# Editing a nanobody against elongation factor 1-beta

The target is elongation factor 1-beta from a TACK group archaeon, a nucleotide exchange factor in protein synthesis.

Target sequence: MGKVLVLVRLLPEDVETTPETLLERVKEKLPEIYEVLRHQAEPIAFGLQALRMIIAMPEEYIGGTNELEEILSQVQGVSQVDVLNVSRAL

Starting nanobody: QVQLQESGGGLEQPGGSLRLSCATSGVASPPRNMGWYRQAPGKQRELVATFIDDLDPVYADFVEGRFTISRDNAKNTVYLQMNGLRPEDTAVYYCHAKARARGSSTPGEYWGQGTQVTVSS

Predicted starting complex, target first:
Amino acid sequence: MGKVLVLVRLLPEDVETTPETLLERVKEKLPEIYEVLRHQAEPIAFGLQALRMIIAMPEEYIGGTNELEEILSQVQGVSQVDVLNVSRAL
Amino acid sequence: QVQLQESGGGLEQPGGSLRLSCATSGVASPPRNMGWYRQAPGKQRELVATFIDDLDPVYADFVEGRFTISRDNAKNTVYLQMNGLRPEDTAVYYCHAKARARGSSTPGEYWGQGTQVTVSS
């Protein structure tokens, strides 16, 4: 079974949108083929905190990370999605 | 030239321990993405454990808490402590890194030559 590990960063729309809130919303919206393996808050500026996540997805999934990025961009409170790294697990 | 050199493999009994080391040379800075894969004869190479950036390391499910990855950035070295060894852990273990070679502006992927781990039945 092949998997790809994707490091993503979500920037919030405002200071009231916390990494914990974003993570909850991500888990509610993310299809089962994606799994959040790790997460960490990243301070940015002026009280804003980004959410960084390592997400596992199937290697054979067509479209690479584009579908994942689109899903994450539609999560309430997300202003920007950055893919920082893509690594094969197999 | 970037080089990854594994060491620490060998023959062990079930339940035994081994510590693998992977030293990196020729890199512009300590690799942020670095870890261990393994390949048994006739099988596909599979992830064992890896660092991705500064987040907590990721382990394959089959590790089941038996292996621990660690790193020493001062020595550009990554370790794999393998405890509770089983015959199914028998494989060649490869070090892998994403790194920028000294003098290069572009990151590359690098593999070591591998170190054999054999766990007798």

The site lies mostly on target β-strands, with hydrophobic Leu5, Leu7 and Ile54, charged Arg38 and Arg52, and the stretch from Leu84 to Leu90. Numbering is sequential along each chain and follows no antibody scheme. All structures and outcomes here are computed, not measured by experiment. Each step edits the working design, the best binder so far.

## Step 1: Asp53Glu and Tyr59Gln

In the binder's CDR2 loop, Asp53 rests on target Leu7 and forms a salt bridge with target Arg52, while Tyr59 grazes target Arg38. The edits are predicted to make a superior binder, and both are kept. Glu53 and Gln59 make the same contacts as their predecessors, leaving the gain unexplained.

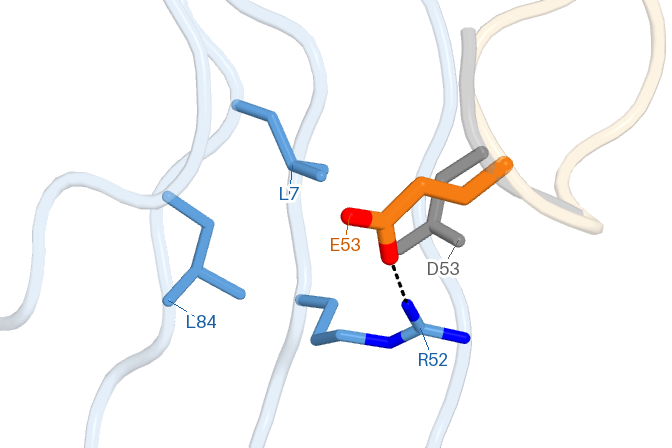
Asp53Glu, with the old side chain gray, the new one orange, and target Leu7, Arg52 and Leu84 blue. Here and below, any dashes link polar atoms that lie close in one sampled model; the text counts only contacts that most of the models share.

## Step 2: Glu53Lys, Leu55Asn and Asp56Glu

Glu53 pairs with target Arg52, Leu55 nestles among target Leu7, Ile54 and Arg38 to Gln40, and Asp56's backbone hydrogen-bonds to target Arg38. In the model, these edits render the binder far less sticky. No reliable binding arrangement emerges. Lysine may repel the arginine, and polar asparagine may suit the hydrophobic patch poorly.

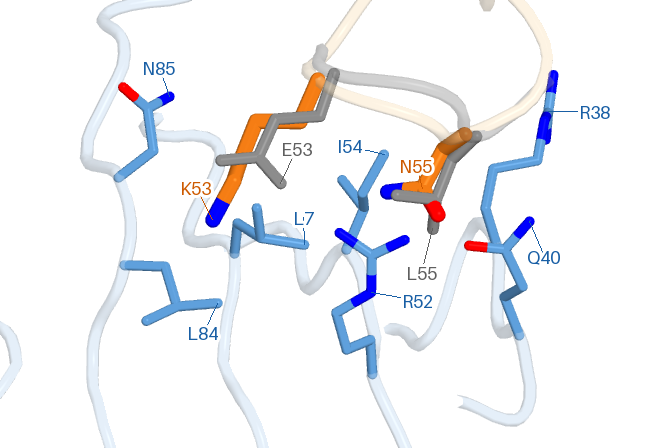
Leu55Asn and Glu53Lys, overlaid on the earlier pose, with target Leu7, Arg52 and Ile54.

## Step 3: Asp56Tyr, Val58Gln and Lys98Leu

Asp56 bonds to target Arg38, and Val58 covers target Leu5 and Ile54. Lys98, in CDR3, hydrogen-bonds to target Asn85 and the Val86 backbone. This variant is a much weaker predicted binder than the working design. Its placement is uncertain, perhaps because glutamine brings polarity to a greasy surface and leucine cannot replace lysine's hydrogen bonds.

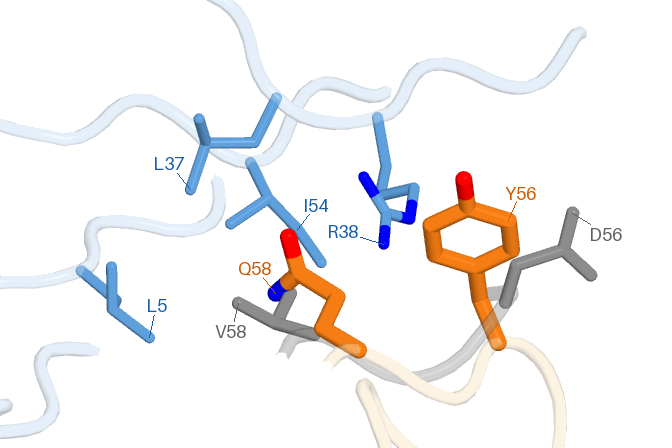
Val58Gln and Asp56Tyr, overlaid on the earlier pose, with target Leu5, Arg38 and Ile54.

## Step 4: Arg32Gly, Glu53Asp and Lys98Arg

Arg32, in CDR1, sits near the like charge of target Arg52, which Glu53 bridges. Lys98 bonds to target Asn85 and Val86. The combination seems to hurt predicted binding. Asp53 keeps the bridge and binder Asn33 gains a hydrogen bond to target Ser87, but Gly32 makes no lasting contact and Arg98 only brushes target Asn85. Losing the lysine's bonds may outweigh any relief from repulsion.

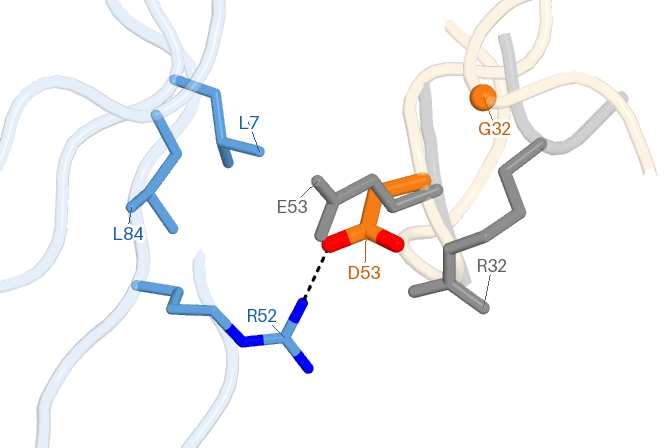
Glu53Asp and Arg32Gly with target Leu7, Arg52 and Leu84.

## Step 5: Arg32Gln and Glu53Asp

Arg32 and Glu53 again start beside target Arg52. The computed interface is better than the working design's, and both edits carry forward. Gln32 lightly touches target Asn85, and Asp53 retains the salt bridge. Binder Asn33 gains a bond to target Ser87, while binder Asp56 loses its bond to target Arg38. Removing a positive charge plausibly helps, and the comparison suggests that Gly32, Arg98 or both caused the setback in step 4.

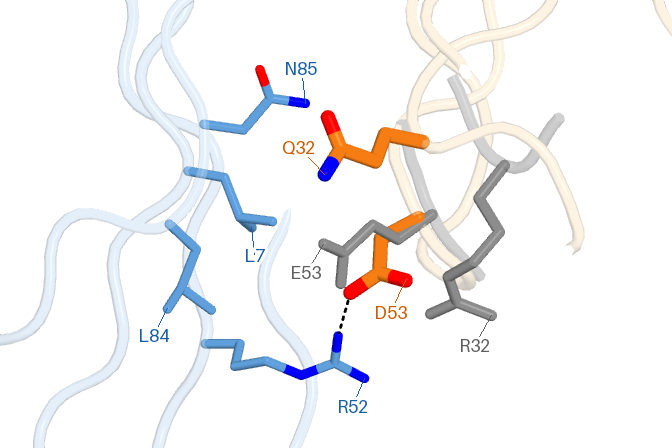
Glu53Asp and Arg32Gln with target Leu7, Arg52 and Asn85.

## Step 6: Leu55Val and Asp56Glu

Leu55 lies against target Leu7, Arg38 to Gln40, Arg52 and Ile54, while Asp56 skims target Arg38 and Ile54. The pair greatly weakens modelled binding. No dependable complex is found. Shorter, β-branched valine may fail to span leucine's patch, though Glu56 could also contribute.

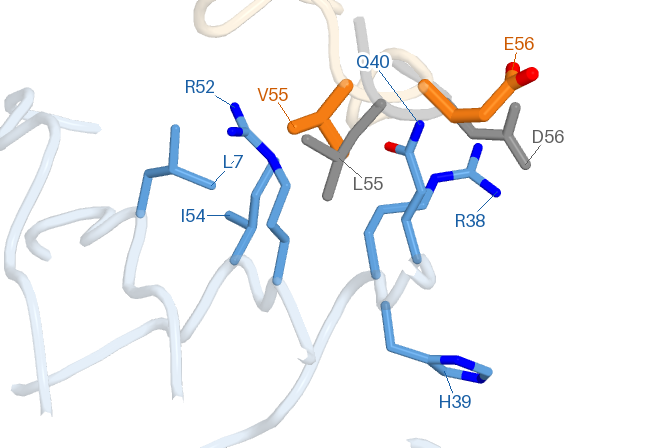
Leu55Val and Asp56Glu with target Leu7, Arg38, Gln40 and Ile54.

## Step 7: Ile52Met, Asp54Gln and Leu55Trp

Binder Ile52 sits on target Leu5, Leu7 and Ile54, with Leu55 covering the adjoining patch. Binder Asp54 forms a salt bridge with target Arg52. The edits are expected to make a far inferior binder. Its position is unresolved. Glutamine removes a complementary charge, and tryptophan may be too bulky.

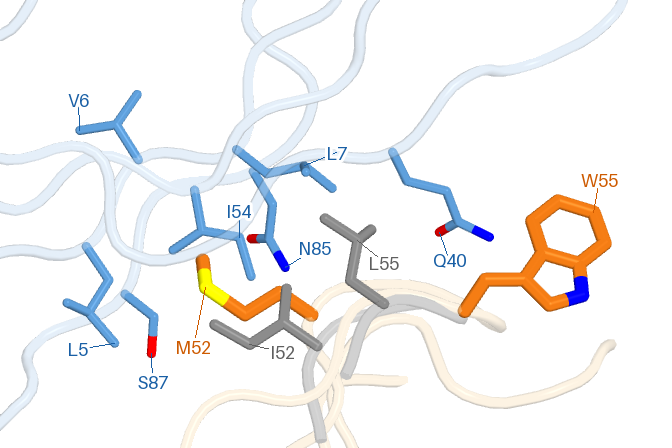
Ile52Met and Leu55Trp with target Leu5, Leu7, Gln40 and Ile54.

## Step 8: Ile52Phe and Leu55Phe

Both aliphatic side chains touch target Leu7 and Ile54. The aromatic replacements render the modelled binder much less sticky. Phe55 keeps leucine's partners, and Phe52 additionally reaches target Val6, Asn85 and Ser87. Among other shifts, binder Asp53 trades its salt bridge for a hydrogen bond to target Asn85, and binder Asn33 loses target Ser87. The rings may displace their neighbors, so touching more need not mean fitting better.

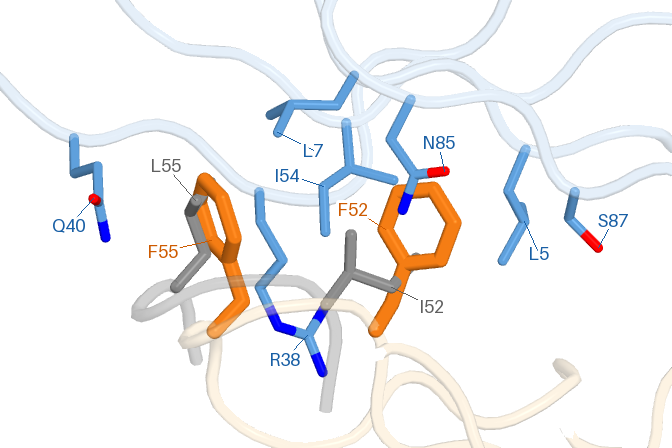
Leu55Phe and Ile52Phe with target Leu5, Leu7, Ile54 and Asn85.

## Step 9: Gln32Ala, Ile52Trp and Asp53Gln

Gln32 grazes target Asn85, Ile52 covers the hydrophobic patch, and Asp53 pairs with target Arg52. This variant is predicted to be a far weaker binder. It finds no convincing fit, possibly because tryptophan crowds the patch while neutral glutamine gives up the salt bridge.

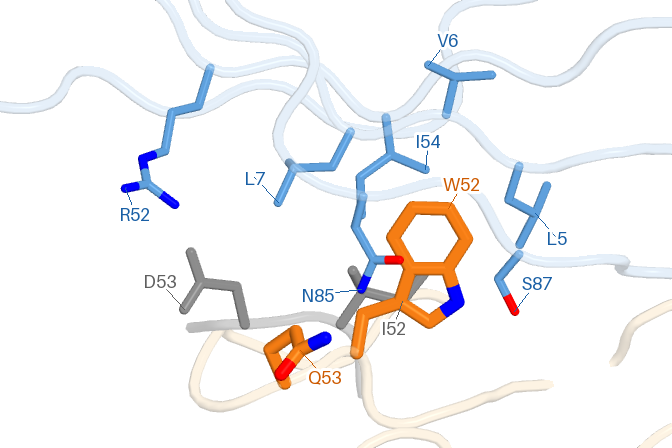
Ile52Trp and Asp53Gln with target Leu5, Leu7, Arg52 and Ile54.

## Step 10: Ile52Leu and Leu55Ala

Ile52 and Leu55 share target Leu7 and Ile54. Changing them appears to hurt computed binding severely. The new contacts cannot be assigned reliably. Alanine probably leaves a gap, and leucine, though the same size as isoleucine, branches differently.

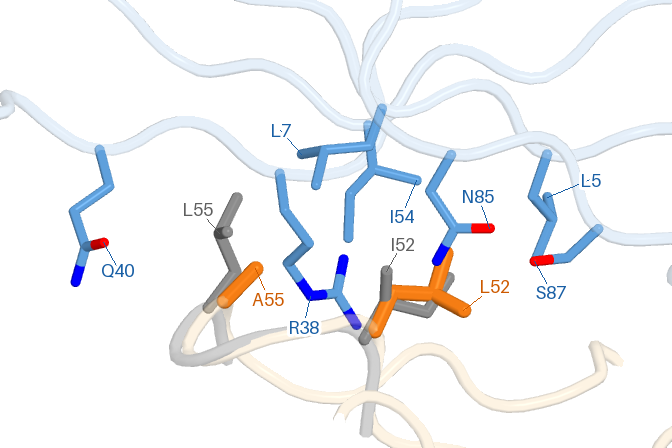
Leu55Ala and Ile52Leu, overlaid on the earlier pose, with target Leu5, Leu7 and Ile54.

## Step 11: Gln32Arg, Ile52Phe and Asp56Gly

Gln32 and Asp56 lightly touch target Asn85 and Arg38, respectively, while Ile52 rests on the hydrophobic patch. The predicted interface is far worse than the working design's. No clear orientation emerges. Renewed repulsion from target Arg52, an oversized ring and a looser backbone could each contribute.

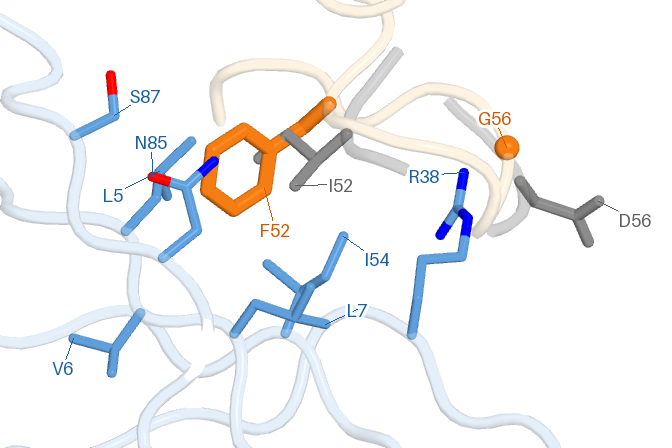
Ile52Phe and Asp56Gly with target Leu5, Leu7, Arg38 and Ile54.

## Step 12: Ile52Ala, Asp54Glu and Leu55Phe

Ile52 and Leu55 cover target Leu7 and Ile54, and binder Asp54 bridges to target Arg52. The edits sharply weaken predicted binding. The binder cannot be placed with confidence. Since glutamate preserves the charge, altered shape is the likelier cause.

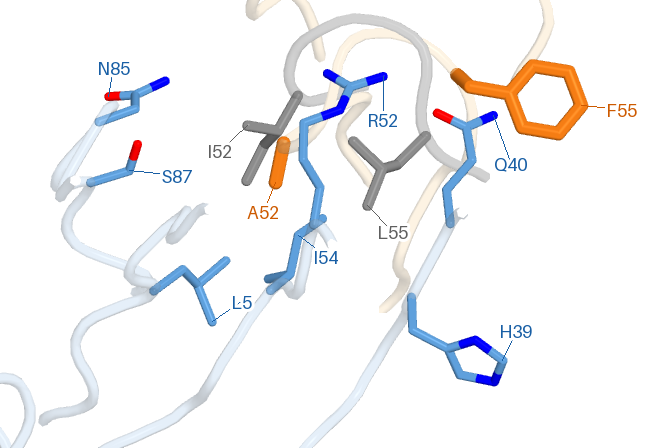
Leu55Phe and Ile52Ala, overlaid on the earlier pose, with target Leu5, Arg52 and Ile54.

## Step 13: Leu55Met, Ala101Gly and Ser104Ala

Leu55 spans target Leu7, Arg38 to Gln40, Arg52 and Ile54. Ala101 and Ser104, in CDR3, have no persistent target partners. These edits are expected to make a superior binder, and all are kept.

Met55 retains leucine's contacts and adds target Met53, while Gly101 and Ala104 remain unengaged. Binder Gln32 now lies against target Asn85, hydrogen-bonding to it and to the target Leu84 backbone, as binder Lys98 releases Asn85. Flexible, unbranched methionine may fit the sheet better, although the CDR3 edits could act indirectly.

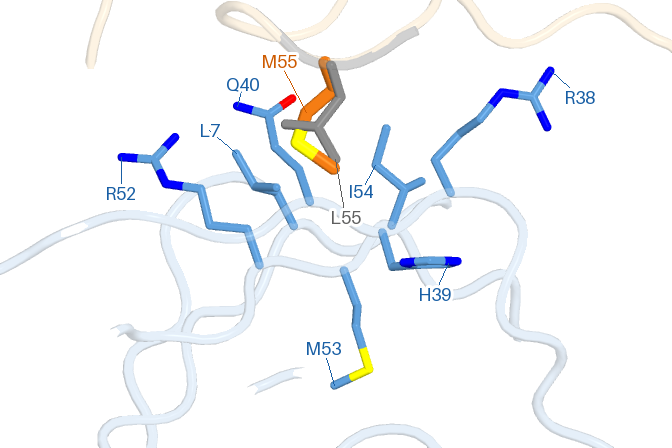
Leu55Met with target Leu7, Arg38, Gln40, Met53 and Ile54.

## Step 14: Thr50Lys, Asp53Glu and Asp56Ser

In CDR2, Thr50 makes no stable contact, Asp53 pairs with target Arg52, and Asp56 brushes target Arg38 and Ile54. This variant is a much weaker binder in the model. Lys50 grazes target Leu5, Ser87 and Arg88, and Ser56 stays peripheral. Glu53 lacks the salt bridge, and binder Gln32 loses its bonds. Because glutamate was tolerated in step 1, the long, charged lysine is a plausible culprit.

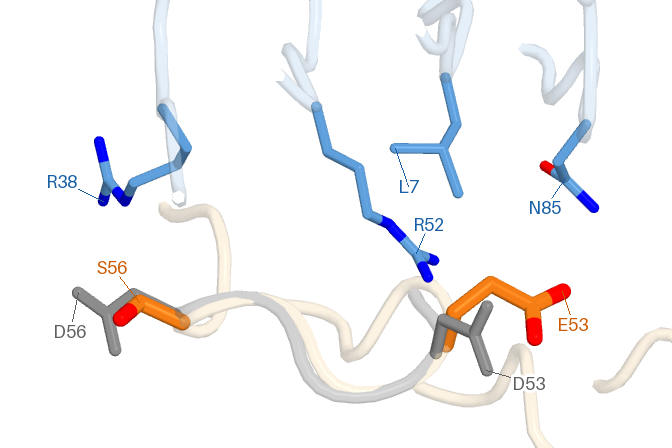
Asp53Glu and Asp56Ser with target Leu7, Arg38, Arg52 and Asn85.

## Step 15: Met55Leu, Asp56Trp and Pro57Thr

All three residues meet target Arg38: Met55 by packing, Asp56 glancingly, and Pro57 through a backbone hydrogen bond. The set seems to hurt predicted binding badly. No trustworthy arrangement results. Leucine served earlier, so suspicion falls on tryptophan's bulk or the loss of proline's rigidity.

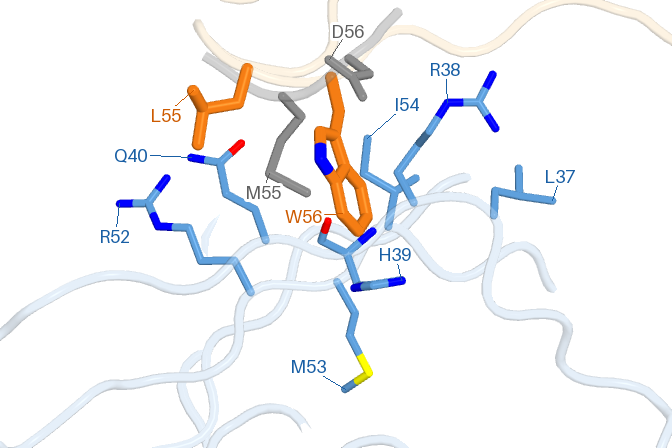
Asp56Trp and Met55Leu, overlaid on the earlier pose, with target Arg38, Gln40 and Ile54.

## Step 16: Ile52Leu and Lys98Phe

Ile52 contacts target Leu5, Leu7, Ile54 and Asn85, and Lys98 bonds to the target Val86 backbone. The computed interface is far worse than the working design's. Leu52 keeps only target Leu5 and Ile54, Phe98 finds no lasting partner, and binder Gln32 loses its bonds. Poorer packing and missing hydrogen bonds probably both matter.

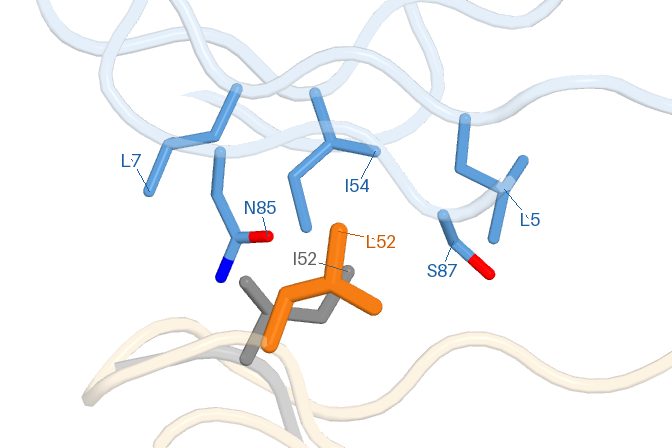
Ile52Leu with target Leu5, Leu7, Ile54 and Asn85.

## Step 17: Ile52Val, Asp53Glu and Lys98Tyr

Ile52 covers the hydrophobic patch, Asp53 bridges to target Arg52, and Lys98 bonds to target Val86. The edits weaken predicted binding. Tyr98 keeps that bond and lies along target Asn85 to Ser87, and binder Asp56 gains a salt bridge to target Arg38. However, Val52 misses target Leu5, Glu53 bonds to target Asn85 instead of Arg52, and binder Gln32 loses its bonds. These losses apparently outweigh the gains.

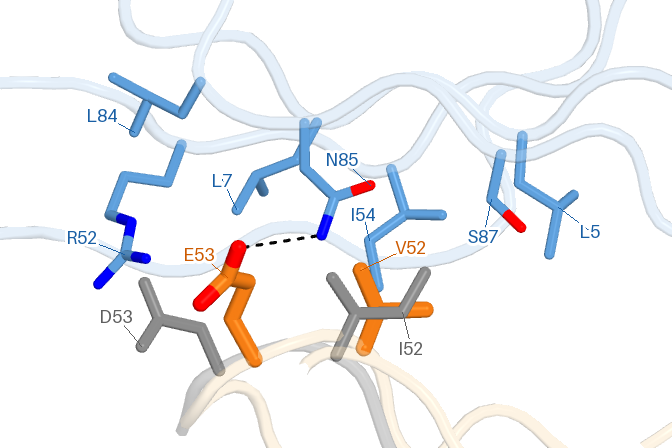
Ile52Val and Asp53Glu with target Leu5, Leu7, Arg52 and Asn85.

## The final design

The design from step 13 is the best overall, with a confidently modelled interface and far better predicted binding than the start. It carries Arg32Gln, Leu55Met, Tyr59Gln, Ala101Gly and Ser104Ala.

Final sequence: QVQLQESGGGLEQPGGSLRLSCATSGVASPPQNMGWYRQAPGKQRELVATFIDDMDPVQADFVEGRFTISRDNAKNTVYLQMNGLRPEDTAVYYCHAKARGRGASTPGEYWGQGTQVTVSS

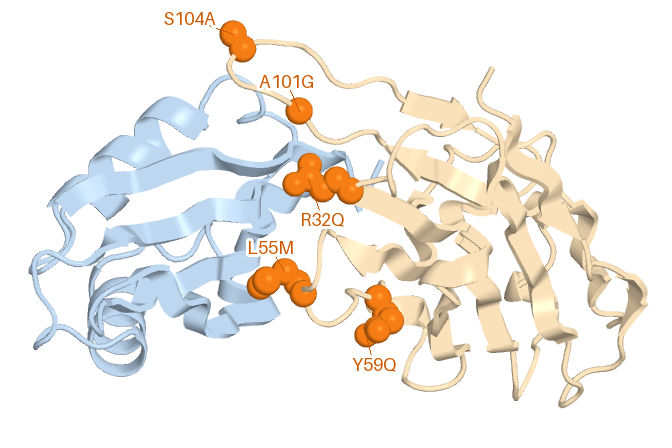
The final complex, with the target pale blue, the binder pale orange, and side chains that differ from the start as orange spheres.

## What this target wants from a binder

The predictions favor medium-sized, nonaromatic hydrophobic side chains over target Leu5, Leu7 and Ile54, supplied by binder Ile52, Met55 and Val58. Leucine also serves at binder position 55. Beside these, they favor acidic residues, with binder Asp53 and Asp54 both pairing with target Arg52.

Around this core, they favor hydrogen-bonding partners. Binder Gln32, Asn33 and Lys98 engage target Leu84 to Ser87, while binder Gln59 and the Pro57 backbone hold target Arg38. Framework Tyr37 and Leu47, never edited, bond to the backbone of target Arg88 and Ala89.

The predictions disfavor aromatic or very small residues at binder positions 52 and 55, positive charge near target Arg52, and replacement of binder Ile52 or Lys98. Every step combines edits, so these preferences are inferred from patterns and not established for single residues.